The target is a bacterial protein containing a DUF3850 domain, and the binder is a nanobody. The site spans the target's N-terminal strand, neighboring strands and several loops, mixing positive charges with hydrophobic side chains.

Target sequence: MKKHMLKIYPEFFEAVLSGDKPFEVRDNFRRDFQKGDQVCLIEFDPYLPLVVGPNDGQSGRSIVADISYVTGFEQKEGYVVIGLKNIRAGATT

Starting nanobody: QVQLVESGGGLVQPGGRLRLSCAASGFSSPPNEMQWYRQSPGTERELVAAIYFDNGRTDYGDSVKGRFTISRDNAKTTVYLEMNSLKPEDTATYYCSAWGDYREYWGRGTQVTVSS

Folding the sequences together gives this model.
Amino acid sequence: MKKHMLKIYPEFFEAVLSGDKPFEVRDNFRRDFQKGDQVCLIEFDPYLPLVVGPNDGQSGRSIVADISYVTGFEQKEGYVVIGLKNIRAGATT
Amino acid sequence: QVQLVESGGGLVQPGGRLRLSCAASGFSSPPNEMQWYRQSPGTERELVAAIYFDNGRTDYGDSVKGRFTISRDNAKTTVYLEMNSLKPEDTATYYCSAWGDYREYWGRGTQVTVSS
Repeated sequence: MKKHMLKIYPEFFEAVLSGDKPFEVRDNFRRDFQKGDQVCLIEFDPYLPLVVGPNDGQSGRSIVADISYVTGFEQKEGYVVIGLKNIRAGATT
Repeated sequence: QVQLVESGGGLVQPGGRLRLSCAASGFSSPPNEMQWYRQSPGTERELVAAIYFDNGRTDYGDSVKGRFTISRDNAKTTVYLEMNSLKPEDTATYYCSAWGDYREYWGRGTQVTVSS
């Protein structure tokens, strides 16, 4: 089982957390998403005021989910849709 | 608190070698992955190398593949970047980053300058 760490914008973060959006569309060039892997979606807001350094934009919230399905059908080359299950809040940082 | 501390940067001639280290502390468990990024003034930050802690898989940016090697200390949360055949275009601030504890963490960077 591999764990994938991904950034997600606040609007999509809320949609995933609520269960309305139990999937993600992602570039699979380097990640090699597989069914049974875990994802951690890190909330990142590019409009938060820049404070200092490369950690800017992270709210401290995260989502943890399991990948239930992976398909590249009808996607641009290198992109896949990953289905998500067991969606839950991660630890706050 | 999680801290990432880079070291090993410096001035080196073209064709030279350097070894960067990134010591990580404060993690409650090993991070999922650690990476090296670099950035020159006026450019976007680019991925140099990544290592996954679960299986040891590595990835490299196209511009450094075959010249740079990322590795880690199995006993500690420390990663290394062996840089060989250095070129002037490798001049940049090199940053260590880590994904873990539900957050991305960054070091402050170390300067590498490749010049005659």

All structures and outcomes here are computed rather than measured, so real binding may differ. Residues are numbered sequentially along each chain, not by an antibody scheme. Every mutation is in the nanobody, and each trial builds on the reference, the best design so far.

## Trial 1

Is R57S/D59G/R103N a better, worse or equivalent binder?

Prediction: Worse. In the reference, R57 in CDR2 hydrogen-bonds to the backbone of target R30, which D59 grazes. R103 in CDR3 lies against target Q58 and hydrogen-bonds to target T93. With all three shortened, no reliable pose emerges.

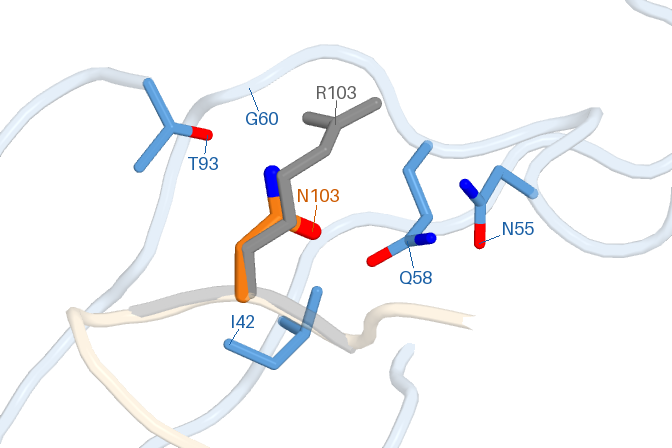
R103N overlaid on the reference pose near target Q58 and T93, with the old side chain gray, the new one orange and target residues blue. In every panel, a dashed line is a polar contact in that particular model; the text follows the consensus of the predictions, so the two can differ.

## Trial 2

Suppose we introduce W99M. Does binding drop?

Prediction: No, it rises. W99 in CDR3 rests on target M5, K7 and I42; methionine touches M5, L6 and I42, perhaps fitting this hydrophobic patch better through its flexibility. Binder D54 also gains a salt bridge to target K2, and binder R57 no longer crowds that like charge. W99M joins the reference.

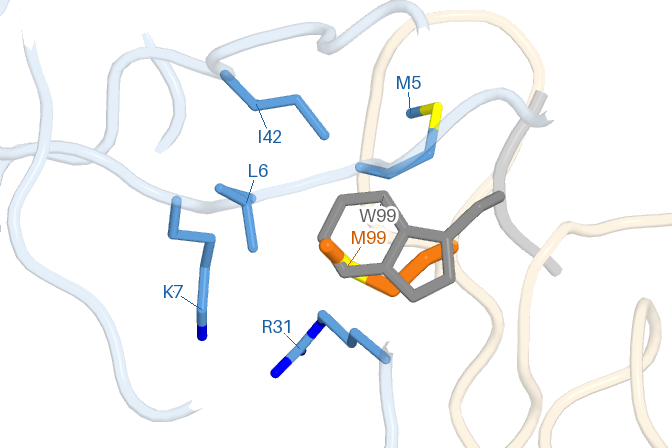
W99M beside target M5, L6, K7 and I42.

## Trial 3

Does N32P/R57G improve binding?

Prediction: No, it is a regression. N32 in CDR1 hydrogen-bonds to the backbone of target K3. Proline cannot donate that bond and keeps only the contact with target M5, while glycine at 57 nearly lets go of target R30. Either loss could matter.

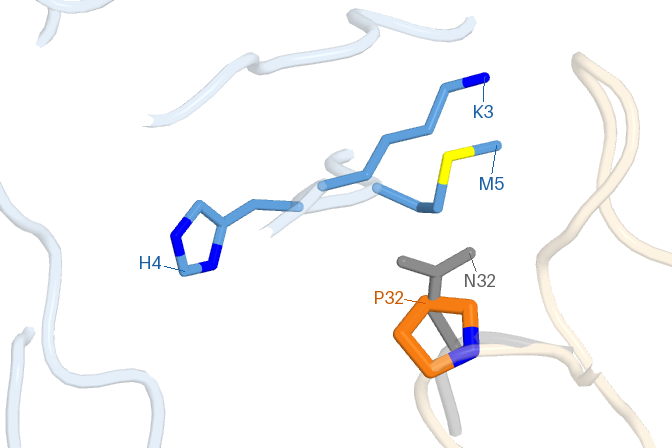
N32P beside target K3, H4 and M5.

## Trial 4

Would N32I/R57K strengthen the nanobody's grip?

Prediction: Yes, it strengthens. Isoleucine trades asparagine's hydrogen bond for broader packing along target K3, H4 and M5. Lysine, like arginine before it, rests against target R30. Binder E33 switches its salt bridge from target R31 to R30, and binder Y52 gains a hydrogen bond to target H4. Both mutations carry forward.

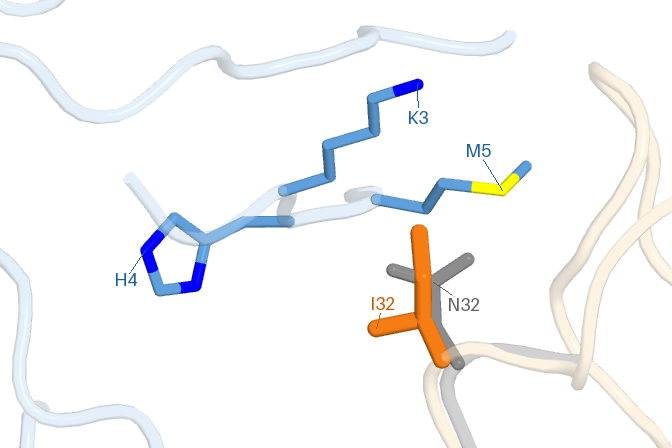
N32I beside target K3, H4 and M5.

## Trial 5

Does binding rise after N55D/Y102V?

Prediction: No, it falls sharply. N55 in CDR2 donates a hydrogen bond to the backbone of target R30, which aspartate's side chain cannot do. In CDR3, valine touches target T93 but seems too short to replace tyrosine against target C40 and A91. Binder I32 and Y52 also lose target H4.

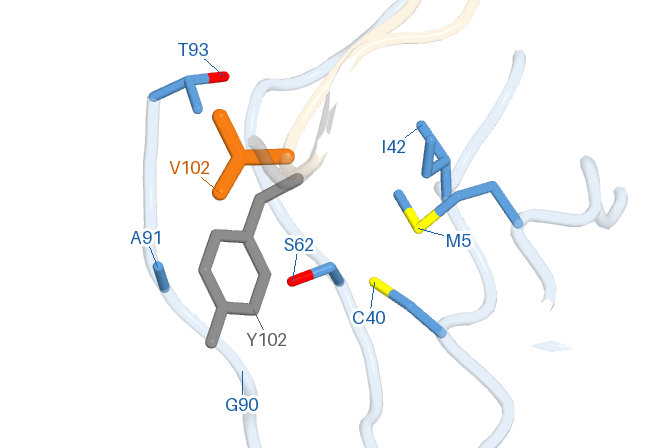
Y102V near target C40, A91 and T93.

## Trial 6

Does Y52Q/N55W/E104L strengthen or weaken binding?

Prediction: It weakens binding greatly. Glutamine keeps target R30 but gives up tyrosine's contacts with H4 and R31. Tryptophan meets target D32 instead of bonding to the R30 backbone. Leucine in CDR3 touches target K7 and F44 but, being uncharged, forfeits glutamate's salt bridge to K7. These losses cannot be weighed separately.

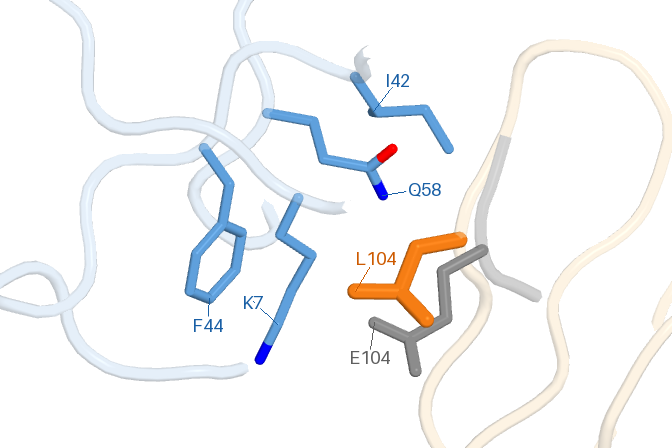
E104L near target K7, F44 and Q58.

## Trial 7

Is P30D/T58A/D59T a better, worse or equivalent binder?

Prediction: Better. Threonine at 59 replaces a salt bridge to target R30 with a hydrogen bond and packing against both R30 and target F29. Binder A58 newly brushes R30, while CDR1 position 30 makes no lasting contact before or after. T59 is a plausible contributor, though not tested alone. All three enter the reference.

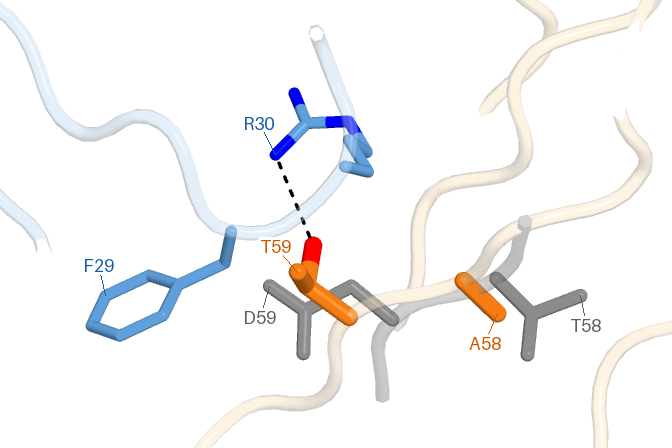
D59T and T58A beside target F29 and R30.

## Trial 8

Suppose we introduce Y52R/K57R/Y102F. Does binding drop?

Prediction: No, it stays about level. R52 preserves tyrosine's hydrogen bond to target H4 and adds one to the target K3 backbone, while position 57 stays against target R30. Phenylalanine still covers target C40 and A91, suggesting the ring matters more than the hydroxyl. The reference is unchanged.

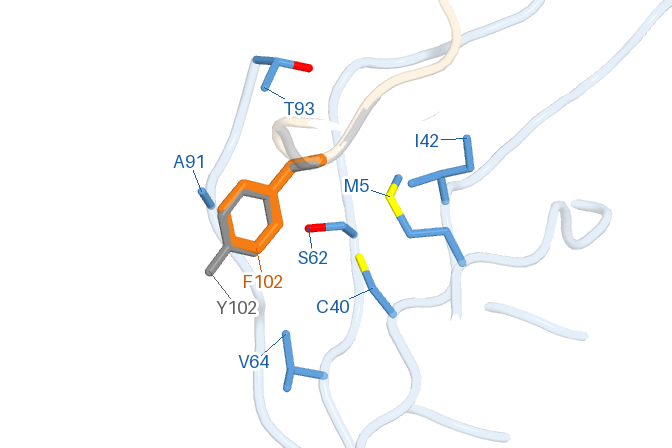
Y102F near target C40 and A91.

## Trial 9

Does Y52S/D54I improve binding?

Prediction: No, it is a large regression, with no dependable pose. Serine is probably too short to span target H4, R30 and R31 as tyrosine does, and isoleucine removes a negative charge beside target K2.

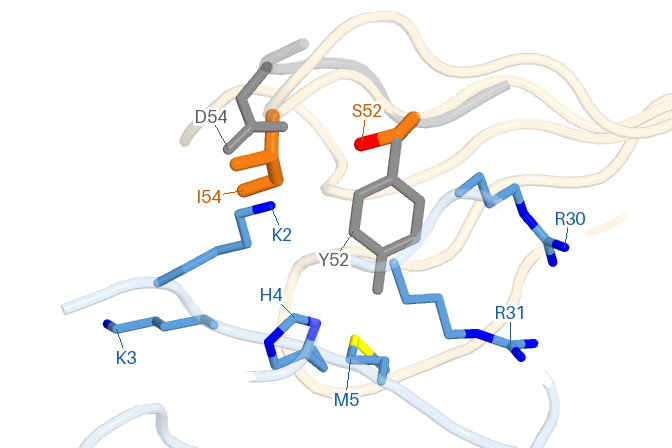
Y52S and D54I overlaid on the reference pose near target K2, H4, R30 and R31.

## Trial 10

Would N55K/E104D/Y105D strengthen the grip?

Prediction: No, it weakens severely, and the nanobody finds no convincing placement. Lysine replaces the asparagine bonded to target R30, bringing positive charge to an already positive loop. Aspartate at 104 may reach target K7 less easily than glutamate. Binder Y105 has no stable target contact to lose.

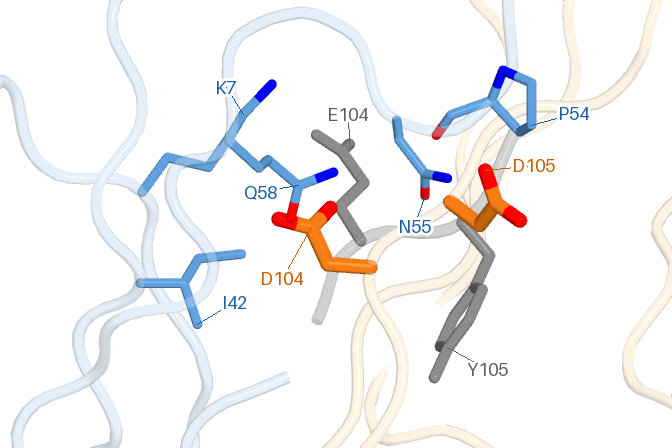
E104D and Y105D overlaid on the reference pose near target K7, P54 and Q58.

## Trial 11

Does binding rise after E33R/Y52F/D101N?

Prediction: No, it falls steeply, leaving the pose uncertain. Arginine at 33 puts a like charge where glutamate pairs with target R30, and phenylalanine lacks the hydroxyl to bond with target H4. Binder D101 only skims target M5 and T93, but its replacement could contribute too.

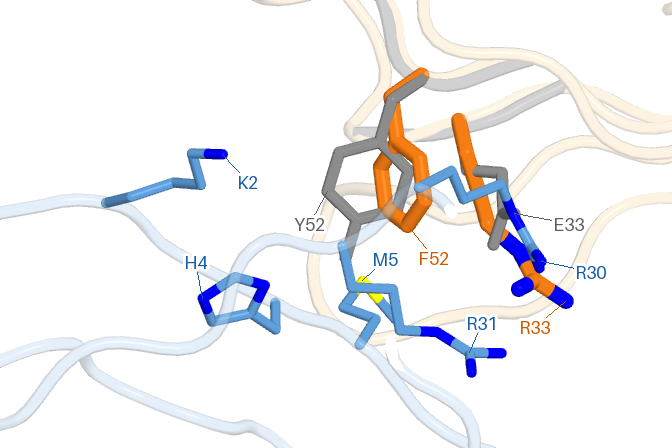
Y52F and E33R overlaid on the reference pose near target H4, R30 and R31.

## Trial 12

Does D101S strengthen or weaken binding?

Prediction: It weakens binding greatly. This CDR3 position gains a backbone hydrogen bond to target K3, yet binder I32, N55 and T59 lose contacts with target H4, R30 and F29, respectively. Aspartate's faint contacts do not explain the drop; it may support the loop's shape or complement the site's positive charge.

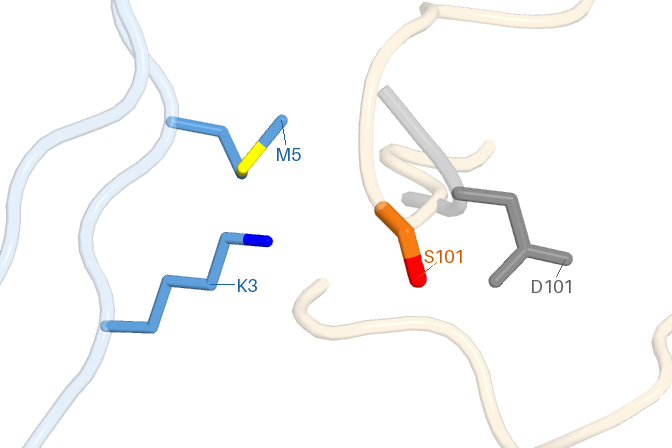
D101S near target K3 and M5.

## Trial 13

Is T59D/M99T a better, worse or equivalent binder?

Prediction: Much worse. Aspartate regains the salt bridge to target R30 but sits near the like charge of target D27. Threonine at 99 keeps target M5 and loses L6 and I42. Earlier references accommodate D59, so the shorter side chain at 99 is a suspect, though not isolated.

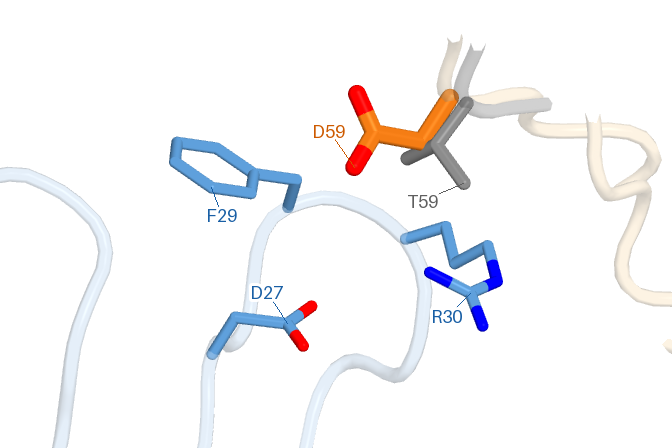
T59D near target D27, F29 and R30.

## Trial 14

Suppose we introduce G100P. Does binding drop?

Prediction: Yes, substantially. Glycine only grazes target M5, and proline makes no lasting contact. Next door, however, binder M99 loses target L6 and I42, suggesting that proline's rigid backbone bends CDR3 away from that patch.

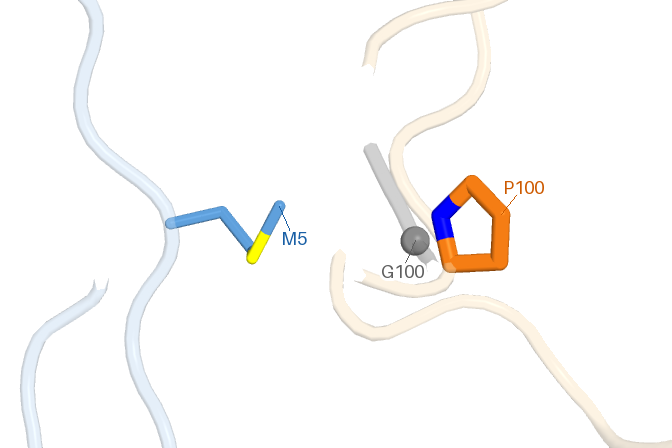
G100P near target M5.

## Trial 15

Does I32N improve binding?

Prediction: No, it is a regression. Asparagine restores the hydrogen bond to the target K3 backbone, but its packing narrows to target M5, and binder M99 loses target I42. This lone reversal supports a role for isoleucine in trial 4's gain.

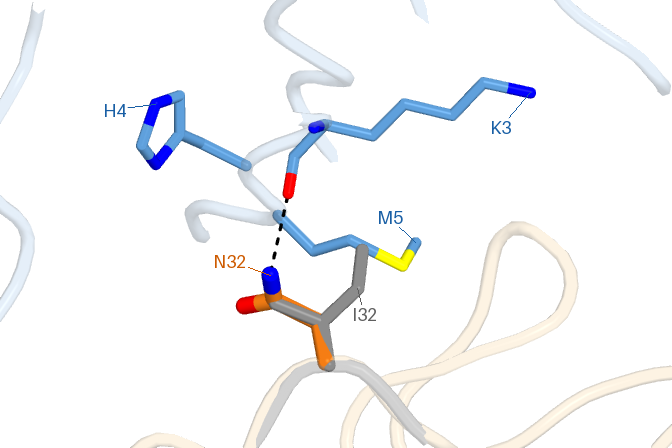
I32N beside target K3, H4 and M5.

## Trial 16

Would R103I strengthen the grip?

Prediction: No, it weakens drastically, and no trustworthy pose remains. Arginine reaches along target Q58 and T93, hydrogen-bonding to the latter. Isoleucine is shorter and nonpolar, so likely cannot substitute. Trial 1 also loses its pose when R103 is replaced.

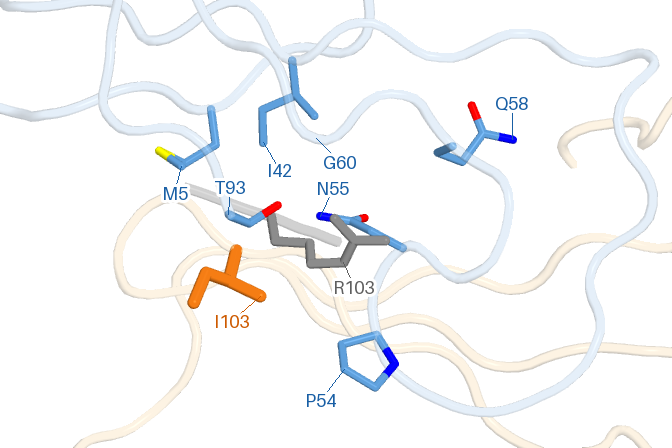
R103I overlaid on the reference pose near target Q58 and T93.

## What this target wants

The best design comes from trial 7 and carries P30D/N32I/R57K/T58A/D59T/W99M. It is predicted to bind far better than the start, with a confidently modelled interface.

Final nanobody: QVQLVESGGGLVQPGGRLRLSCAASGFSSDPIEMQWYRQSPGTERELVAAIYFDNGKATYGDSVKGRFTISRDNAKTTVYLEMNSLKPEDTATYYCSAMGDYREYWGRGTQVTVSS

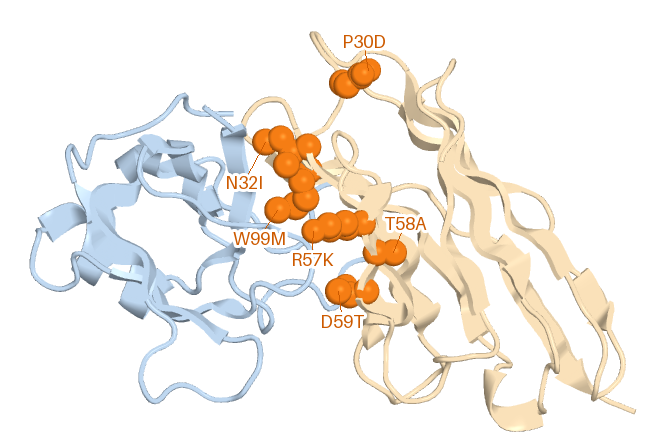
The final complex, with the target pale blue, the nanobody pale orange and side chains that differ from the start as orange spheres.

Along the target's N-terminal strand, the predictions favor hydrophobic packing: binder I32 against target K3, H4 and M5, and a flexible M99 reaching target M5, L6 and I42. In CDR3 they also favor keeping G100, D101 and the long, polar R103. With less certainty, since these change only in combination, they favor an aromatic ring at 102 and E104 paired with target K7.

Around target R30, the favored binder arrangement combines an acidic E33, hydrogen bonds from N55 and T59, and a long lysine or arginine at 57. Position 52 appears to need a long side chain that can bond to target H4, such as tyrosine or arginine.

The predictions argue against stiffening CDR3 with proline at 100, shortening the side chains that reach the target, or assuming a residue is expendable because it makes little direct contact.